The target is a putative restriction endonuclease domain-containing protein from the Terrabacteria group.

Target sequence: MVRHRFSAEDFHRMGEAGILPEDARVELVQGEVLEMSPVGKRHVYALNALLDLLAPLRGQVVLSVQNPLVLEPETEVYPDLVLLRPPREAYRNRLPEGKDALLVIEVAESSLDYDLRVKVPLYAQAGVPEVWVLDLTRDRLHRFSEPQGGAYRYHQTLEEGMLEVLGLSFPLQEVLP

Starting minibinder sequence: SPDDGVYTPAILLINVKKQIAKDKIKDANATSGIDRKEIIEKLKFQGELHDLFVSIIEFNRNN

Computed backbone of the complex, before any changes:
Amino acid sequence: MVRHRFSAEDFHRMGEAGILPEDARVELVQGEVLEMSPVGKRHVYALNALLDLLAPLRGQVVLSVQNPLVLEPETEVYPDLVLLRPPREAYRNRLPEGKDALLVIEVAESSLDYDLRVKVPLYAQAGVPEVWVLDLTRDRLHRFSEPQGGAYRYHQTLEEGMLEVLGLSFPLQEVLP
Amino acid sequence: SPDDGVYTPAILLINVKKQIAKDKIKDANATSGIDRKEIIEKLKFQGELHDLFVSIIEFNRNN
């Protein structure tokens, strides 16, 4: 069986045609239309905490919440949070791409294995300079930086201590539910 | 399994046929020129996708 690989254009046409489920949480990954993992109350809390803690960066970045990020022509993901390069007007007529992202944050519970094994390499291939995967199953954060050849050169795991981004600093404990 | 949560061409074909049927009913009931234009354009996109999904399914059966 040969699987057809859908482009991001095909994916958007499917949405416009009304053939994806209403309120569908889908993304396009390497040409396949996939359902995203459901979110629970711990995921919701953690994402809202991140938004509160990162709010001071408004004006230095564009905060993108569960919105499209195009990593390659056949991959369009919807990360929980992206810090995009300013200005906001740059995205008036095009979707952001991997090169537009300064930091991608995924809040992971049931999706942890998928995020680590599939999405992180795709972010690296797209040149996203830094990725955080918040592991709600073990209350720790995976920090990936310096993309090189489809992988990240550095991988840190933090169970406590301070998170830092663009001169802003806050304890990991303030994000965890 | 690797296919859990995947919208395959076969599933998408089922979905597009259902949506075409719904929108043909809306077209038959449309009373506004703006509404009718929007429905006709949507039916065009659906037709293109329908043909694409059929061709993918037929290719996969033959290869």
């Amino acid at each position: 069986m040969v699987r057809h690989r859908f482009s991001a254009e095909d994916f958007h046409r499917m949405g416009e045609a009304g053939i994806l489920p209403e309120d569908a949480r889908v993304e396009l990954v390497q040409g396949e239309v996939l359902e995203m993992s459901p979110v629970g109350k711990r995921h919701v809390y953690a994402l809202n905490a991140l938004l509160d803690l990162l709010a001071p960066l408004r004006g230095q970045v564009v905060l993108s919440v569960q919105n499209p990020l195009v990593l390659e022509p056949e991959t369009e993901v919807y990360p929980d949070l992206v810090l995009l390069r300013p200005p906001r007007e740059a995205y008036r007529n095009r979707l952001p791409e991997g090169k537009d992202a300064l930091l991608v944050i995924e809040v992971a519970e049931s999706s942890l294995d998928y995020d680590l094994r599939v999405k992180v390499p795709l972010y690296a291939q797209a040149g996203v300079p830094e990725v955080w995967v918040l592991d709600l199953t073990r209350d720790r954060l995976h920090r990936f930086s310096e993309p090189q050849g489809g992988a990240y050169r550095y991988h840190q795991t933090l169970e406590e201590g301070m998170l830092e981004v663009l001169g802003l600093s806050f304890p990991l404990q303030e994000v965890l539910p | 399994s690797p296919d859990d949560g995947v919208y395959t061409p076969a599933i998408l074909l089922i979905n597009v046929k259902k949506q075409i049927a719904k929108d043909k009913i809306k077209d038959a009931n449309a009373t506004s020129g703006i509404d009718r234009k929007e429905i006709i354009e949507k039916l065009k996109f659906q037709g293109e996708l329908h043909d694409l999904f059929v061709s993918i399914i037929e290719f996969n059966r033959n290869n």

All structures and outcomes described here are computed predictions, and none has been measured in an experiment.

## Step 1: F45L

What happens when F45L replaces a phenylalanine in the binder's second helix with leucine?

Predicted binding is far weaker than for the starting design, which is kept. Phe45 has no steady contact with the target, yet the leucine variant cannot be placed on the target with confidence. The contacts do not explain this result.

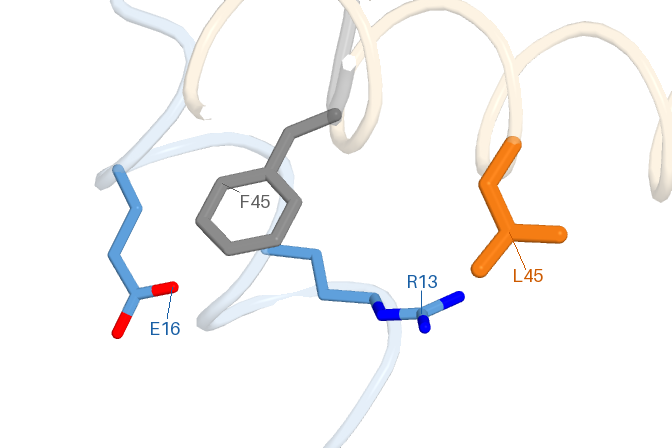
F45L is overlaid on the earlier pose near target Arg13 and Glu16, with the old side chain gray, the new one orange and target residues blue. Here and below, any dashes link polar atoms that lie close in one sampled model; a bond that most other predictions lack is treated as absent in the text.

## Step 2: L49Y

How does the starting design respond to L49Y, also in the second helix?

The calculation strongly disfavors it, so Leu49 stays. The leucine only grazes target Arg13, Met14, Ala17 and Ile19, and with tyrosine no reliable complex emerges. A larger ring with a polar tip may be hard to accommodate there.

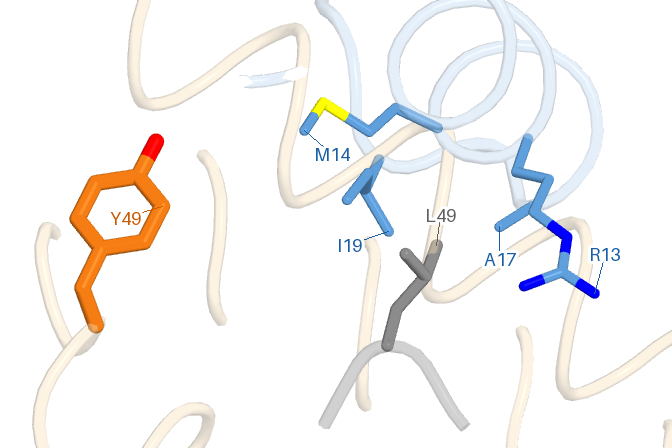
L49Y is overlaid on the earlier pose beside target Arg13, Met14, Ala17 and Ile19.

## Step 3: I56A

What comes of I56A, which shortens a side chain further along the second helix?

The modelled interface improves greatly, making this the best design so far. Alanine rests against target His4 and Phe6, as isoleucine did, but contacts shift elsewhere. Binder Pro9 now meets target Phe6, binder Phe45 reaches target Glu16, and binder Ser1 hydrogen-bonds to target Glu35. Packing is lost between binder Tyr7 and target Glu35, and between binder Asn60 and target Met1.

Alanine is small and suits helices better than the beta-branched isoleucine, so it plausibly lets the binder settle more comfortably onto the target.

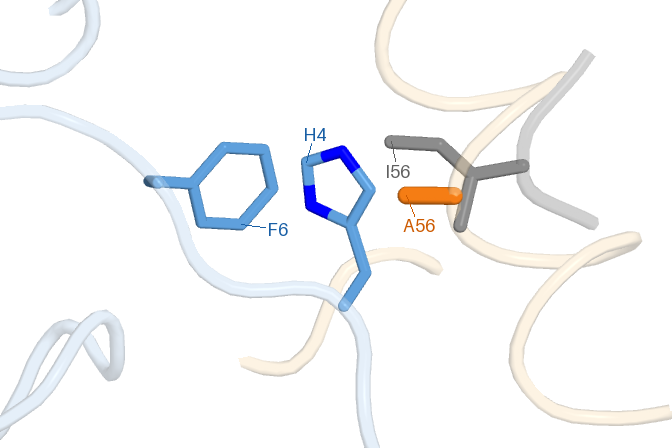
I56A is shown with target His4 and Phe6.

## Step 4: V16S

With Ala56 carried forward, what does V16S do in the binder's first helix?

Computed binding goes down sharply, and valine is retained. Val16 lies against target Ile19, whereas the serine variant has no dependable binding pose. A small, polar side chain is probably a poor partner for that hydrophobic residue.

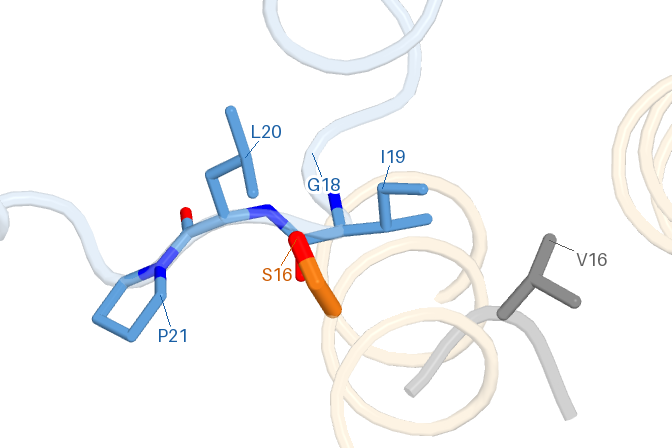
V16S is overlaid on the earlier pose near target Gly18, Ile19, Leu20 and Pro21.

## Step 5: N15Y

How does N15Y fare at the neighboring binder position?

Predicted binding is about the same, and the substitution is not adopted. Asn15 touches target Ile19 and hydrogen-bonds to its backbone. Tyrosine gives up that bond but spreads across target Ile19 and Pro21. Binder Tyr7 and Gln19 also gain contacts with target Glu35 and Ile19, respectively, while binder Ser1 loses its hydrogen bond. Added packing may roughly offset the lost polar interactions.

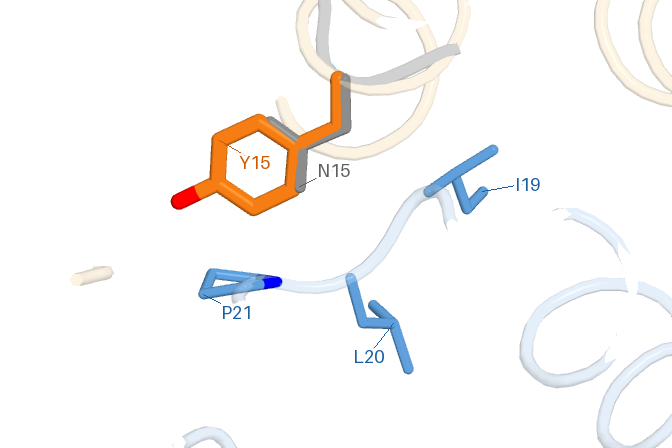
N15Y is shown beside target Ile19, Leu20 and Pro21.

## Step 6: G5D

What is the effect of G5D in the binder's opening loop?

The modelled interface deteriorates, so Gly5 remains. Both residues make a backbone-to-backbone hydrogen bond with target Glu35, but aspartate also presses against that glutamate. Binder Tyr7 gains a hydrogen bond to the same residue as binder Ser1 loses one, and binder Pro2 reaches target Tyr114. Bringing two negative charges together may cost more than the new contacts return.

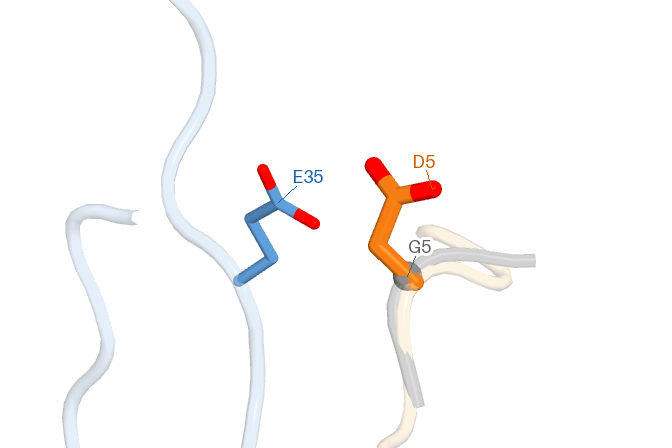
G5D is shown next to target Glu35.

## Step 7: N60V

What follows from N60V, near the end of the binder's second helix?

It is predicted to diminish binding greatly and is set aside. In the best design so far, Asn60 leans on target Arg3 and hydrogen-bonds to the backbone of target His4. Valine's side chain cannot form such a bond, which may be why the variant's placement becomes uncertain.

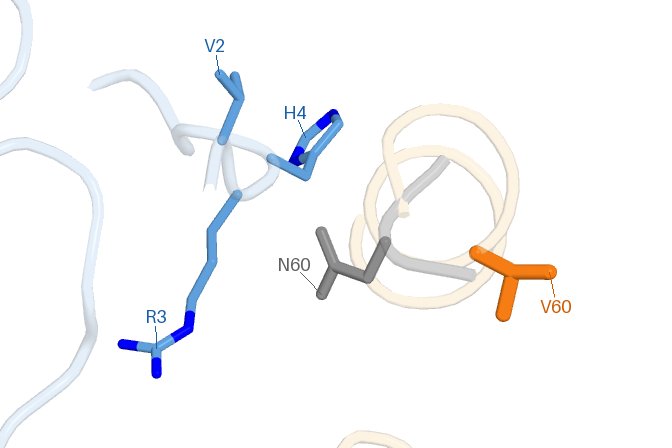
N60V is overlaid on the earlier pose with target Val2, Arg3 and His4.

## Step 8: L49Y with Ala56

How does L49Y behave now that the binder carries Ala56?

Predicted binding is again much weaker, and Leu49 stays. The leucine contacts target Arg13, while tyrosine also reaches target Asp10, Met14 and Ile19, hydrogen-bonding to the aspartate. Binder Tyr7 and Leu52 gain contacts too.

However, binder Pro9, Leu12 and Asn15 lose their packing against target Phe6, Met14 and Ile19, respectively. The bulky ring seems to make its own contacts at the expense of the first helix.

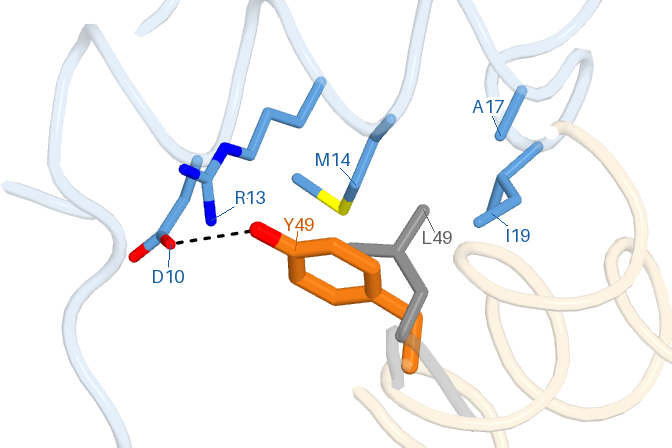
L49Y is shown among target Asp10, Arg13, Met14, Ala17 and Ile19.

## Step 9: N60L

What does the calculation make of N60L, a leucine late in the second helix?

The substitution is strongly disfavored, and Asn60 is kept. The asparagine engages target Arg3 and His4, while the leucine variant yields no trustworthy complex. Leucine suits helices better than valine, yet both do badly, which points to the missing hydrogen bond as a likely shared cause.

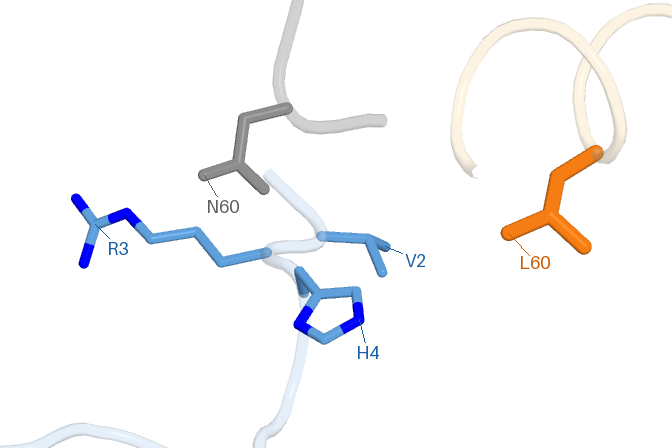
N60L is overlaid on the earlier pose beside target Val2, Arg3 and His4.

## Step 10: Q19E

What happens when Q19E adds a negative charge to the binder's first helix?

Computed binding holds roughly steady, and Gln19 stays. Glutamine sits against target Gly18, whereas glutamate only brushes target Ala17, Gly18 and Ile19. The hydrogen bond from binder Ser1 to target Glu35 also disappears. Neither contact appears essential in this design.

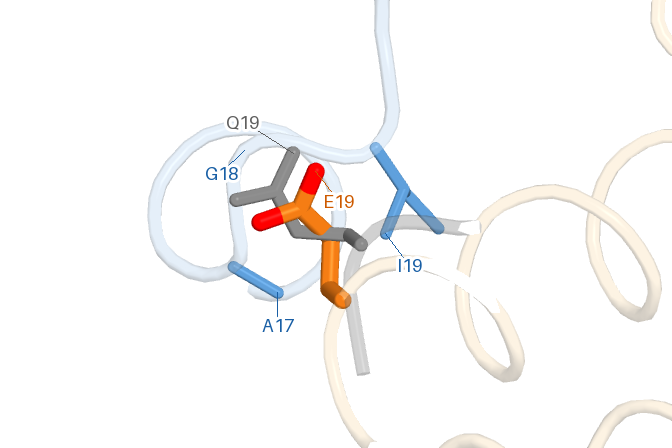
Q19E is shown with target Ala17, Gly18 and Ile19.

## Step 11: E48I

How does the design respond when E48I removes a charge from the second helix?

Predicted binding is essentially unchanged, and the best design so far stands. Binder Glu48 forms a salt bridge with target Arg13, while isoleucine finds no lasting partner. Binder Phe45 also loses contact with target Arg13, Glu16 and Ala17, although binder Leu49 gains target Met14. The salt bridge may contribute little, as is common for charge pairs near water, or the new packing may compensate.

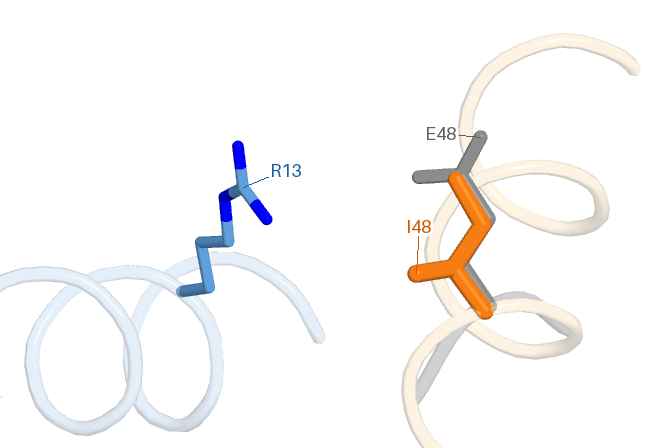
E48I is shown near target Arg13.

## Step 12: F59E

What results from F59E, which swaps a ring for an acid in the second helix?

Computed binding drops steeply, so Phe59 is retained. Its ring lies along target Val2, Arg3 and His4, and with glutamate the model finds no convincing arrangement. Any attraction to the target's arginine apparently cannot replace that broad packing surface.

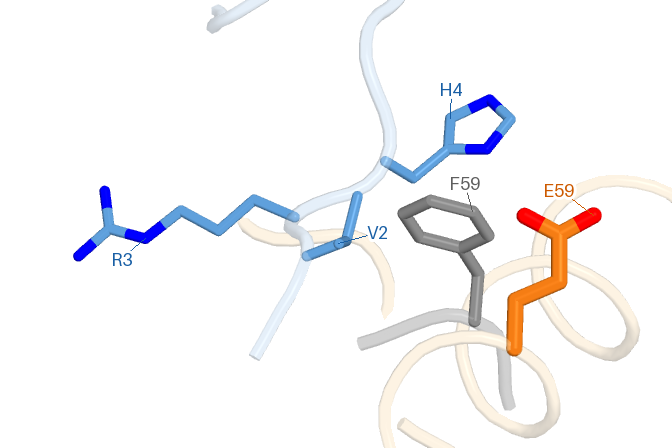
F59E is shown alongside target Val2, Arg3 and His4.

## Step 13: F53S

How does F53S fare in the middle of the binder's second helix?

The modelled interface deteriorates severely, and the substitution is dropped. Phe53 touches target Phe6, Met14 and Ile19 at once, while the serine variant cannot be reliably positioned. Serine is probably too small and polar to cover this hydrophobic patch.

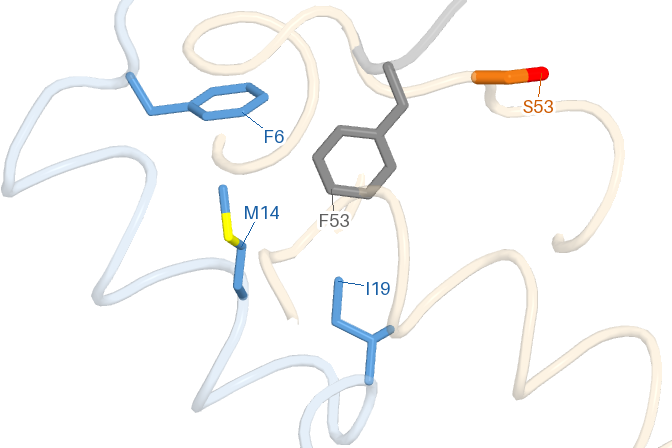
F53S is overlaid on the earlier pose with target Phe6, Met14 and Ile19.

## Step 14: F45L with Ala56

What does F45L do in the binder that carries Ala56?

It is predicted to boost binding, and this variant becomes the best design so far. Leucine contacts target Arg13, Glu16 and Ala17, just as phenylalanine does in this background, while binder Ser1 loses its hydrogen bond to target Glu35. These contacts do not account for the gain.

The same substitution is strongly disfavored in step 1, where the only difference is binder Ile56. Its value therefore depends on position 56, perhaps through the way the helix sits on the target.

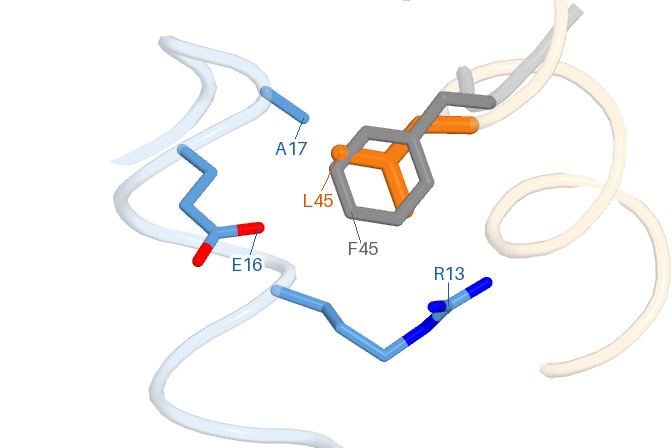
F45L is shown against target Arg13, Glu16 and Ala17.

## Step 15: Q19E with Leu45

With both Leu45 and Ala56 carried forward, what is the effect of Q19E?

Predicted binding is far weaker, so Gln19 remains. Glutamine still rests on target Gly18, but the glutamate variant now lacks a well-defined pose. A substitution tolerated with binder Phe45 is costly with Leu45, for reasons the contacts do not reveal.

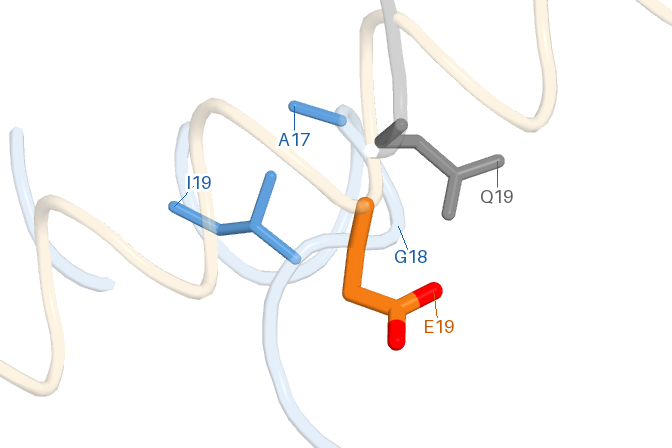
Q19E is overlaid on the earlier pose near target Ala17, Gly18 and Ile19.

## Step 16: L12Y

What happens when L12Y puts an aromatic ring into the binder's first helix?

The calculation heavily disfavors it, and Leu12 is kept. Leucine nestles against target Phe6 and Met14, whereas tyrosine leaves the complex uncertain. Its extra bulk and hydroxyl group probably fit this nonpolar surface poorly.

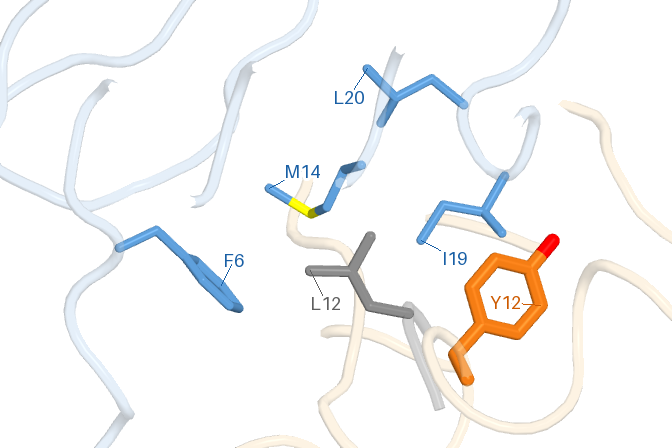
L12Y is shown with target Phe6, Met14, Ile19 and Leu20.

## Step 17: N63D

How does N63D, at the binder's C-terminus, affect the design?

Computed binding barely moves, and Asn63 stays. Both residues touch target Val2, but only the asparagine version makes a backbone-to-backbone hydrogen bond with it. Chain ends are often mobile, so this bond may be worth little.

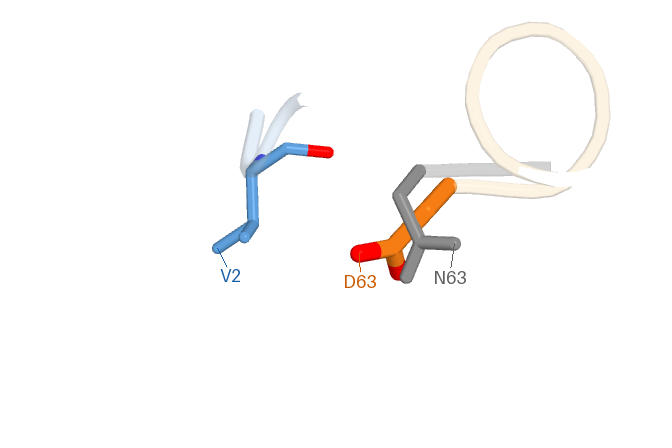
N63D is shown beside target Val2.

## What the predictions favor

The best design overall carries F45L and I56A, and its predicted binding is far stronger than that of the start, with a confidently modelled interface.

Final sequence: SPDDGVYTPAILLINVKKQIAKDKIKDANATSGIDRKEIIEKLKLQGELHDLFVSAIEFNRNN

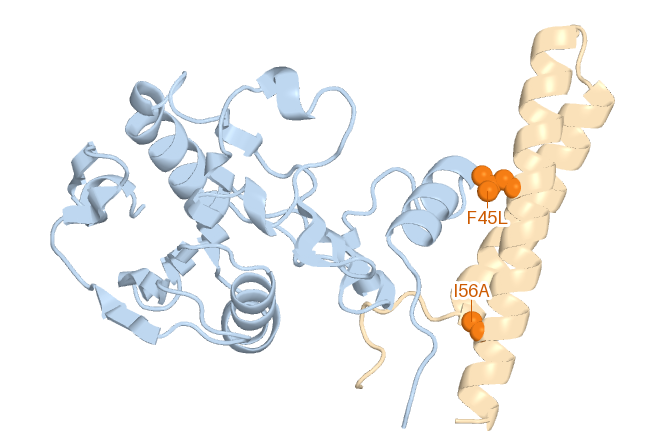
The whole final complex is shown with the target pale blue, the binder pale orange and the side chains changed by F45L and I56A as orange spheres.

What, then, does this target want from a binder?

The predictions favor nonpolar cover for target Phe6, Met14 and Ile19, supplied by binder Leu12, Val16, Leu49 and Phe53. Along the target's N-terminal stretch, they favor the ring of binder Phe59 and the hydrogen-bonding amide of binder Asn60. In the model, binder Gly5 and Tyr7 pair with the backbone of a target strand, while binder Asn15 and Gln46 hydrogen-bond to the backbone of target Ile19 and Ala17.

Within the binder, a small alanine is preferred at position 56, and leucine is favored at 45 once that alanine is present. Positions 15, 48 and 63 tolerate the substitutions tried, and glutamine is the safer choice at 19. The calculations argue against tyrosine at 12 or 49, serine at 16 or 53, an acidic residue at 5 or 59, and valine or leucine at 60.